Engineer: Which surface does the binder cover? The target is an ATP-binding protein from Actinomycetes, possibly just one domain, and the binder is a nanobody, with both chains numbered sequentially.

Target: MEVKIGVTDSSRELVISSAQTPDEVEKLVTTALSQGSDQPGLLSLTDEKGRRFLVQTAKIAYVEIGIADSRRVGFGIGSDAATGAS

Starting nanobody: QVQLVESGGGSVQAGGSLRLSCAASGVTSSINNMGWFRQAPGKQREFVAAILIRDDGTYYADSVKGRFTITRDNAKNTMYLQMDSLKPEDTAVYYCNAFVLTYSSKFKPYWGQGTQVTVSS

Co-folded model of the target and the binder:
Amino acid sequence: MEVKIGVTDSSRELVISSAQTPDEVEKLVTTALSQGSDQPGLLSLTDEKGRRFLVQTAKIAYVEIGIADSRRVGFGIGSDAATGAS
Amino acid sequence: QVQLVESGGGSVQAGGSLRLSCAASGVTSSINNMGWFRQAPGKQREFVAAILIRDDGTYYADSVKGRFTITRDNAKNTMYLQMDSLKPEDTAVYYCNAFVLTYSSKFKPYWGQGTQVTVSS
Repeated sequence: MEVKIGVTDSSRELVISSAQTPDEVEKLVTTALSQGSDQPGLLSLTDEKGRRFLVQTAKIAYVEIGIADSRRVGFGIGSDAATGAS
Repeated sequence: QVQLVESGGGSVQAGGSLRLSCAASGVTSSINNMGWFRQAPGKQREFVAAILIRDDGTYYADSVKGRFTITRDNAKNTMYLQMDSLKPEDTAVYYCNAFVLTYSSKFKPYWGQGTQVTVSS
């Protein structure tokens, strides 16, 4: 599944592939955003390959926890996939 | 739309106290956490204190531990920052911040307009 992080004043979006469940990632993000980590002011996430991604919470525009197929929701036949997947 | 409104800023002499308030309105989803950041002239915005709404866990930057206390009103979406033993280096614009979790599993930040705190020696 993917976690997307928007950064203020940047067009860049960080996309992090996680082997964890959405609920596990939500708990990690909740803890980091509330400053319960060792480094206050910093969101730290690790991807499937052990790479660390660090973002200052003051610069976060959003954190989106989603499934990889969100781009398939839209025009066309994707409505039957959305009925089954969501 | 979620709005955060700060109040309580002002000028005090070193050693004095101030209490900041932040009222959240327009919240239709769950607030995950609320907190305070500050920005002094010529510096980057820095974390001051936060509270996790789920369990009222509190967190502080090292520079303010023991001097500042964050609390919230359990009947309202209102948060307070009690600032004691103020020092000139605490001079900054203080911003209220909240992350709101939407039903689509998206955390979005909201910021207040800021309130000036000035501590003179």

Analyst: It covers a helix bearing the target's Glu26, Thr30, Leu33 and Ser34, and a neighbouring stretch from Ala58 to Ile65 that ends in a strand. Every structure and binding outcome discussed here is computed rather than measured.

Engineer: The first candidate has arginine in place of both the binder's Leu52 and Lys108. Leu52, in CDR2, rests against the target's Ser34, while Lys108, in CDR3, only grazes Ala61 and Tyr62.

Analyst: Predicted affinity decreases sharply, and no reliable binding arrangement emerges. A long, charged side chain may fit poorly beside the helix, but either mutation could be responsible.

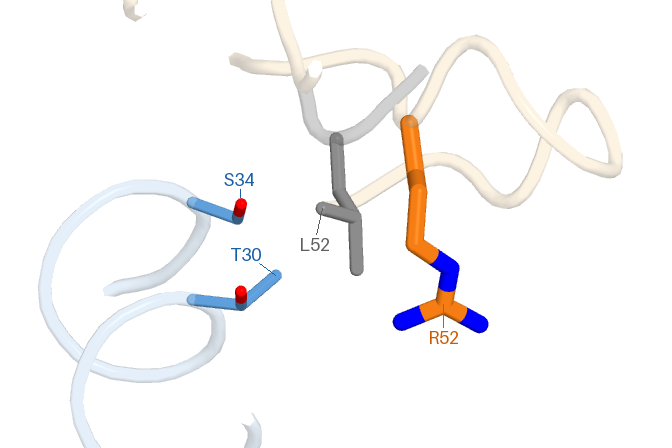
Arginine in place of Leu52 near the target's Thr30 and Ser34, with the old side chain gray, the new one orange and target residues blue. Each close-up shows one of several predicted models, with close polar atoms joined by dashes; the text counts only contacts that most of the models share.

Engineer: What about valine in place of Asn32, the CDR1 residue that touches and hydrogen-bonds to the target's Thr30?

Analyst: This is expected to be a much weaker binder, with its placement uncertain. Valine's side chain cannot make that hydrogen bond, which the starting interface may depend on.

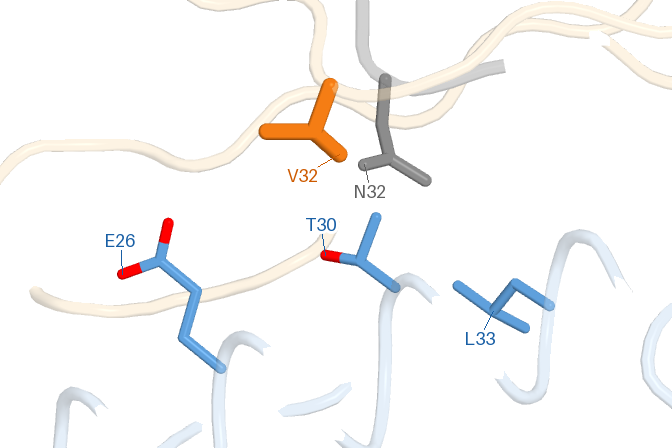
Valine in place of Asn32, with the target's Glu26, Thr30 and Leu33.

Engineer: Take phenylalanine in place of Tyr59 and glycine in place of Ser105. Tyr59, in CDR2, lies against the target's Ser34 and Gln35. Ser105, in CDR3, contacts Ile65 and pairs with its backbone.

Analyst: Together they are predicted to impair binding severely, leaving no dependable model of the complex. Glycine might loosen the backbone pairing, though this candidate cannot separate the two mutations.

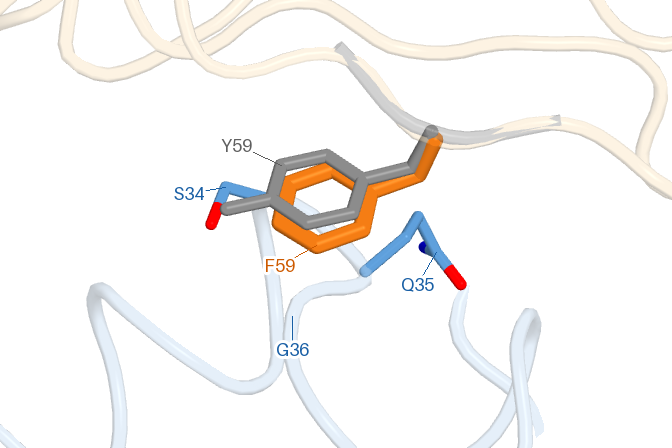
Phenylalanine in place of Tyr59, overlaid on the earlier design's pose, with the target's Ser34, Gln35 and Gly36.

Engineer: Suppose valine in place of Asn32 comes with arginine in place of Ser105, changing the residues that meet the target's Thr30 and Ile65.

Analyst: Predicted affinity increases, making this the best design so far. Val32 still touches Thr30. Arg105 keeps the Ile65 contacts, reaches Pro22 and forms salt bridges with Asp23 and Glu26. The binder's Phe37 and Phe99 also gain contact with Thr57, and Leu101 with Glu26. Since valine alone fares badly, arginine's positive charge at this acidic patch probably drives the gain.

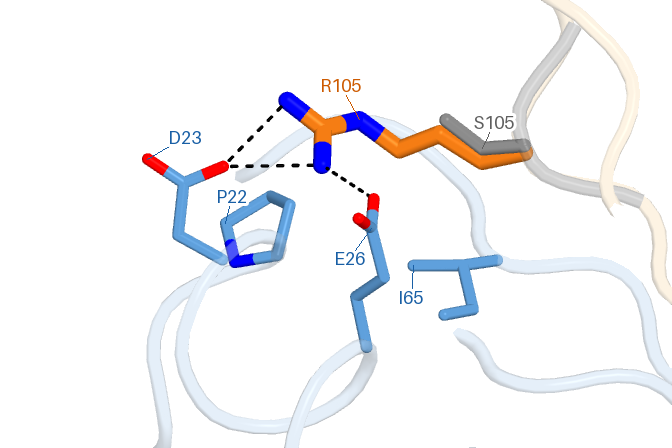
Arginine in place of Ser105, with the target's Pro22, Asp23, Glu26 and Ile65.

Engineer: With both carried forward, how does histidine do in place of Leu101, the CDR3 residue now against the target's Glu26?

Analyst: It is predicted to weaken binding greatly. Histidine keeps that contact and adds a hydrogen bond to Glu26, but the Thr57 contacts vanish and the binder's Phe107 leaves Thr30. The new bond seems to come at the cost of packing elsewhere.

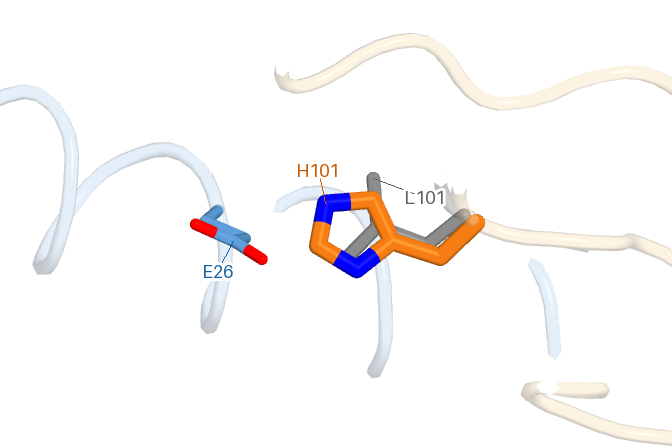
Histidine in place of Leu101, beside the target's Glu26.

Engineer: And phenylalanine in place of Tyr59 by itself, where tyrosine meets the target's Ser34 and Gln35?

Analyst: Predicted affinity is essentially unchanged, so tyrosine stays. Phenylalanine touches the same two residues, suggesting that the hydroxyl contributes little. That casts suspicion on glycine in the earlier pair, although the background differs.

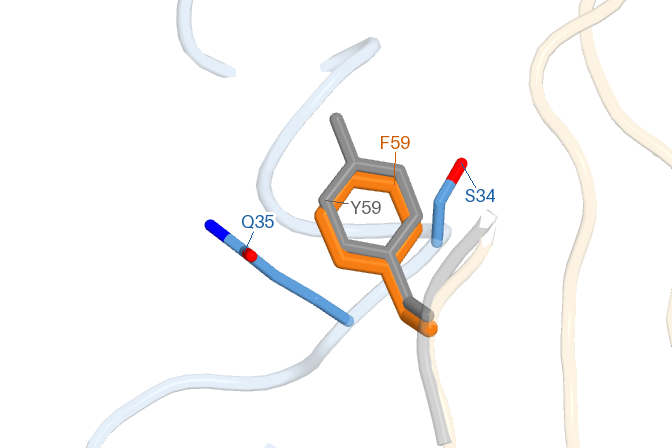
Phenylalanine in place of Tyr59, with the target's Ser34 and Gln35.

Engineer: Consider threonine in place of Leu52, now touching the target's Thr30 and Ser34, plus glycine in place of Arg105, which bridges to Asp23 and Glu26.

Analyst: That candidate is expected to be a far weaker binder. Thr52 hydrogen-bonds to Ser34, while Gly105 retains only the backbone bond to Ile65. Losing arginine's salt bridges and packing is the likely cause, though threonine may contribute.

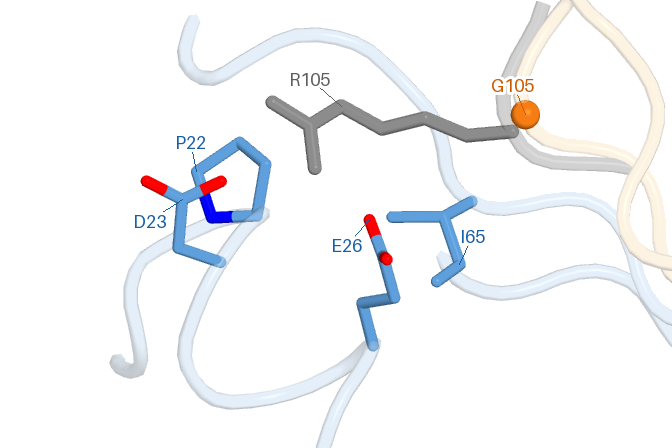
Glycine in place of Arg105, with the target's Pro22, Asp23, Glu26 and Ile65.

Engineer: The binder's Phe99, in CDR3, nestles against the target's Leu33, Thr57 and Ile60. What happens with valine in its place?

Analyst: Predicted affinity falls steeply, and the binder has no well-defined position. Valine is hydrophobic too, but probably too short to fill the space between those residues.

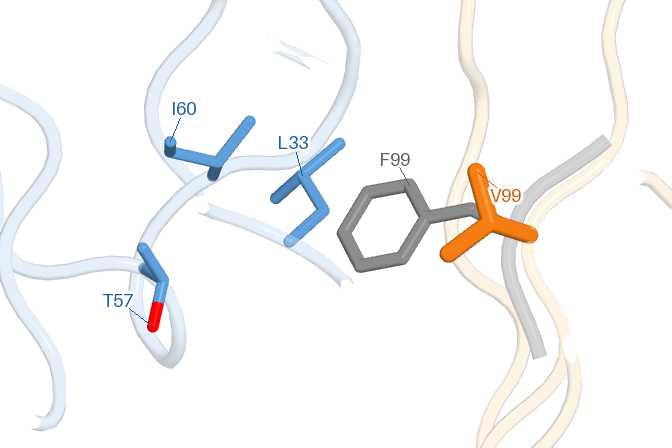
Valine in place of Phe99, with the target's Leu33, Thr57 and Ile60.

Engineer: What does aspartate do in place of Leu52, which leans on the target's Thr30 and Ser34?

Analyst: It is predicted to improve binding, and this becomes the best design so far. Asp52 only brushes Ser34, but the binder's Arg54 gains contact with Thr30, and Asn33 with Leu33, while the Thr57 contacts go. Aspartate's own contacts do not explain the gain; it may let neighbouring residues settle against the helix.

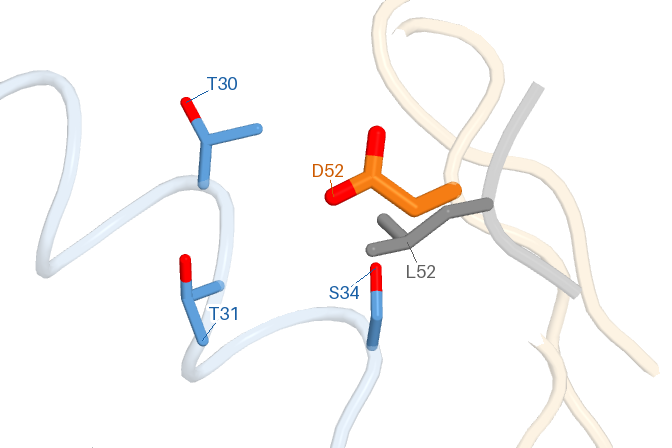
Aspartate in place of Leu52, with the target's Thr30, Thr31 and Ser34.

Engineer: Keeping Asp52, take tryptophan in place of Phe107 and tyrosine in place of Pro109, both in CDR3. Phe107 touches the target's Glu26, Val29, Thr30, Leu33 and Val63, and pairs with Val63's backbone. Pro109 touches Ala61.

Analyst: The pair is predicted to impair binding heavily, with no trustworthy fit. Two larger rings may crowd the interface, or losing proline may relax the loop.

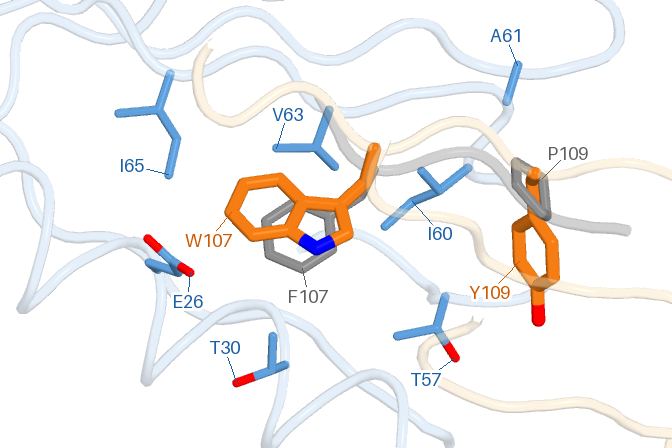
Tryptophan in place of Phe107 and tyrosine in place of Pro109, with target residues including Thr30, Ala61 and Val63.

Engineer: How about serine in place of Val32, now only just reaching the target's Thr30, and valine in place of the salt-bridging Arg105?

Analyst: A large decrease in affinity is predicted, and the docking is unresolved. Valine cannot pair with the charges of Asp23 and Glu26, a plausible cause, though serine's share is unknown.

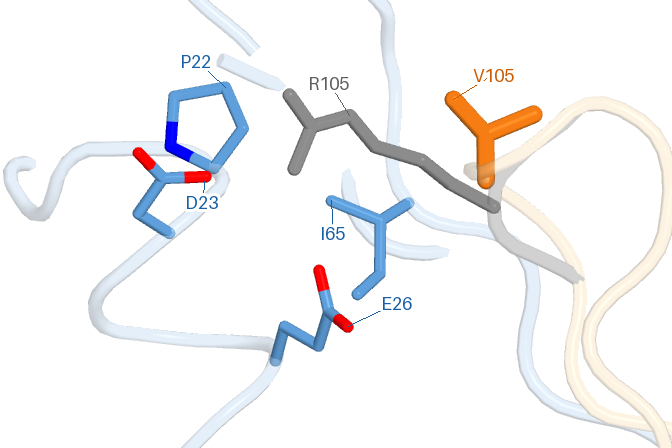
Valine in place of Arg105, with the target's Pro22, Asp23, Glu26 and Ile65.

Engineer: Thr28, in the binder's CDR1, has no lasting contact with the target. Does isoleucine in its place matter?

Analyst: It is expected to give a weaker binder. Isoleucine makes no lasting contact either, yet the binder's Ala50 leaves Ser34 and Arg54 loses a hydrogen bond to Thr31. The effect looks indirect, perhaps through loop shape.

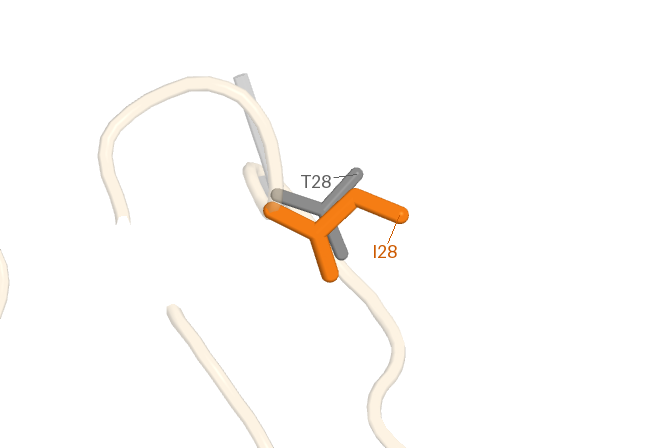
Isoleucine in place of Thr28, with no target residue near enough to draw.

Engineer: And tyrosine in place of Phe99, whose ring now sits against the target's Leu33 and Ile60?

Analyst: That is predicted to weaken binding markedly. Tyrosine keeps Leu33 and hydrogen-bonds to Thr57's backbone, but loses Ile60. The binder's Tyr59 gains Gly36, while the same Ala50 and Arg54 contacts disappear. Satisfying the hydroxyl may pull the ring from its hydrophobic seat.

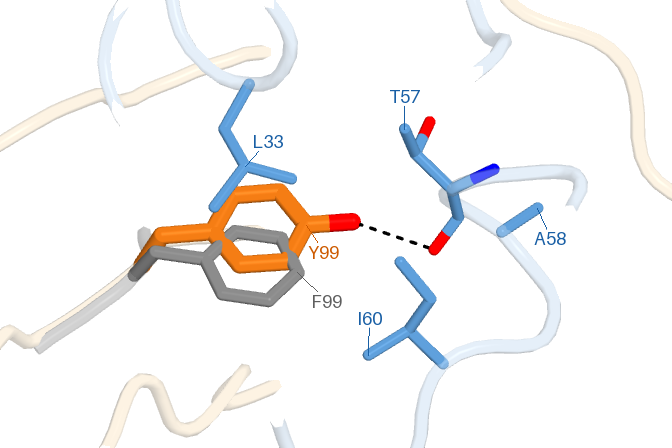
Tyrosine in place of Phe99, with the target's Leu33, Thr57, Ala58 and Ile60.

Engineer: Another candidate has aspartate in place of Phe99 and isoleucine in place of Phe107, the two rings that share the target's Leu33.

Analyst: Predicted affinity drops drastically, and no convincing complex forms. Aspartate would put a charge among hydrophobic residues and isoleucine offers less surface, so either could be to blame.

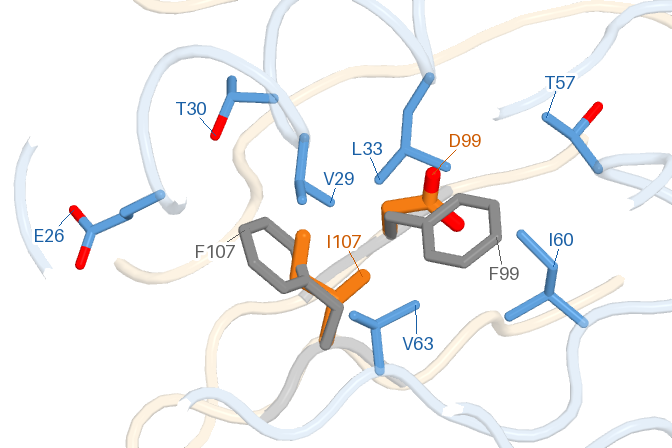
Aspartate in place of Phe99 and isoleucine in place of Phe107, overlaid on the earlier design's pose, with target residues including Leu33, Ile60 and Val63.

Engineer: What of aspartate in place of Tyr103, a CDR3 residue skimming the target's Gly84, with tryptophan in place of Phe107, between helix and strand?

Analyst: This is expected to be a considerably weaker binder. Asp103 has no persistent contact. Trp107 keeps the Val63 backbone bond and most of the packing, adds Ile65 and hydrogen-bonds to Thr30. These contacts do not account for the loss, and neither mutation is isolated.

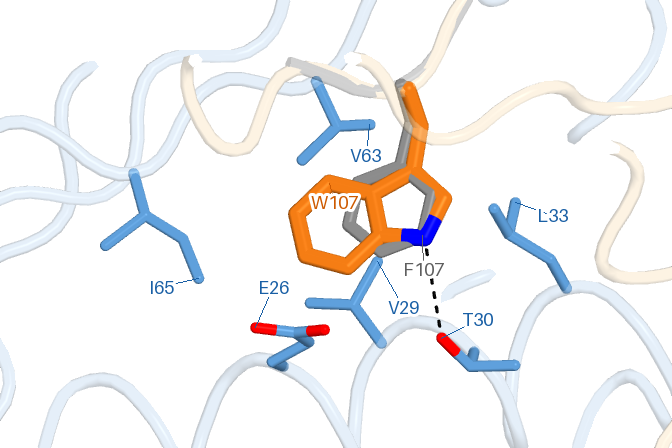
Tryptophan in place of Phe107, with the target's Glu26, Val29, Thr30, Leu33, Val63 and Ile65.

Engineer: Take arginine in place of Tyr59, against the target's Ser34 and Gln35, and glycine in place of Ser104, which lightly touches Ile65.

Analyst: Predicted affinity decreases. Arg59 reaches both of tyrosine's partners, Gly104 has no steady partner, and the binder's Ala50 and Arg54 lose their links to Ser34 and Thr31. Either the missing ring or a floppier CDR3 could be the reason.

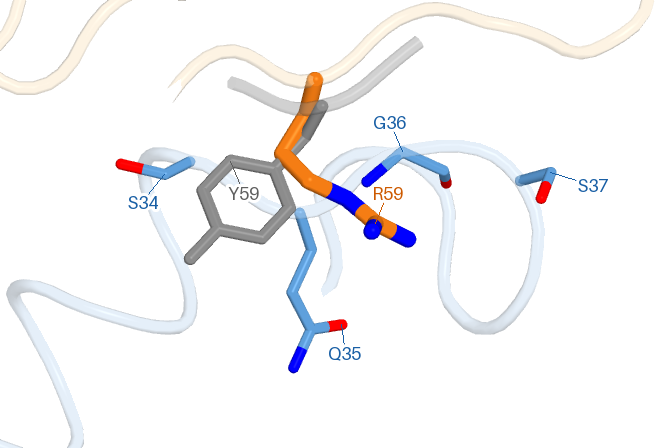
Arginine in place of Tyr59, with the target's Ser34, Gln35, Gly36 and Ser37.

Engineer: What about aspartate in place of Asn33 and proline in place of Ile51? Asn33, in CDR1, touches the target's Leu33 and hydrogen-bonds to its backbone. Ile51, in CDR2, grazes Ser34.

Analyst: They are predicted to impair binding substantially, leaving the binder's orientation in doubt. Aspartate's side chain cannot donate a hydrogen bond to a backbone carbonyl, and proline may distort CDR2. Either could suffice.

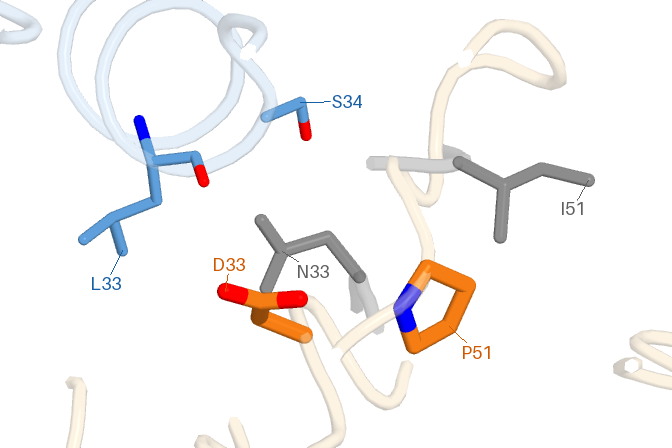
Aspartate in place of Asn33 and proline in place of Ile51, with the target's Leu33 and Ser34.

Engineer: And threonine in place of Val100, a CDR3 residue without steady target contact?

Analyst: It is predicted to strengthen binding and is kept. Threonine also stays clear of the target, but the binder's Arg105 now lies against Asp23 as well as forming its salt bridge. A subtle shift in the loop might be responsible, though the contacts leave the cause open.

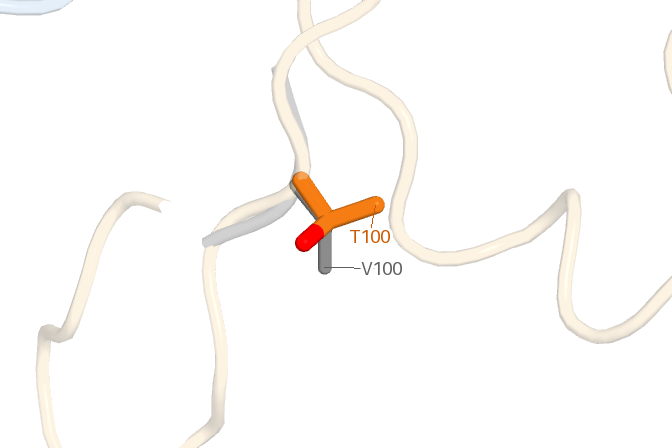
Threonine in place of Val100, with no target residue close enough to show.

Engineer: Which design is best overall?

Analyst: That last one, combining Val32, Asp52, Thr100 and Arg105. It is expected to be a much stronger binder than the start, and its interface is modelled with confidence.

Final nanobody: QVQLVESGGGSVQAGGSLRLSCAASGVTSSIVNMGWFRQAPGKQREFVAAIDIRDDGTYYADSVKGRFTITRDNAKNTMYLQMDSLKPEDTAVYYCNAFTLTYSRKFKPYWGQGTQVTVSS

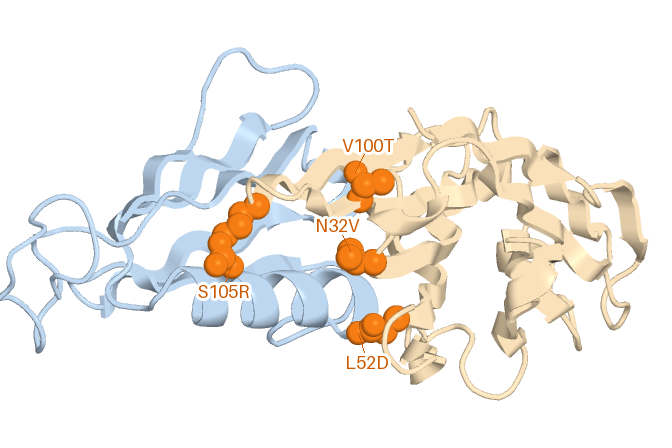
The whole final complex, with the target pale blue, the binder pale orange and side chains that differ from the start as orange spheres.

Engineer: So what does this target want from a binder?

Analyst: The predictions favor phenylalanines at binder positions 99 and 107 around the target's Leu33, and arginine at 105 facing Asp23 and Glu26, with CDR3's backbone paired to Val63 and Ile65. Along the helix, they favor keeping Asn33, Leu101 and an aromatic ring at 59, with aspartate at 52. Threonines suit positions 28 and 100, away from the target, while Val32 is supported only alongside Arg105.

They argue against shrinking Phe99 or making it polar, removing the charge at 105, and trading packing for an extra hydrogen bond. Replacing Phe107 also looks risky, although that evidence comes only from paired mutations.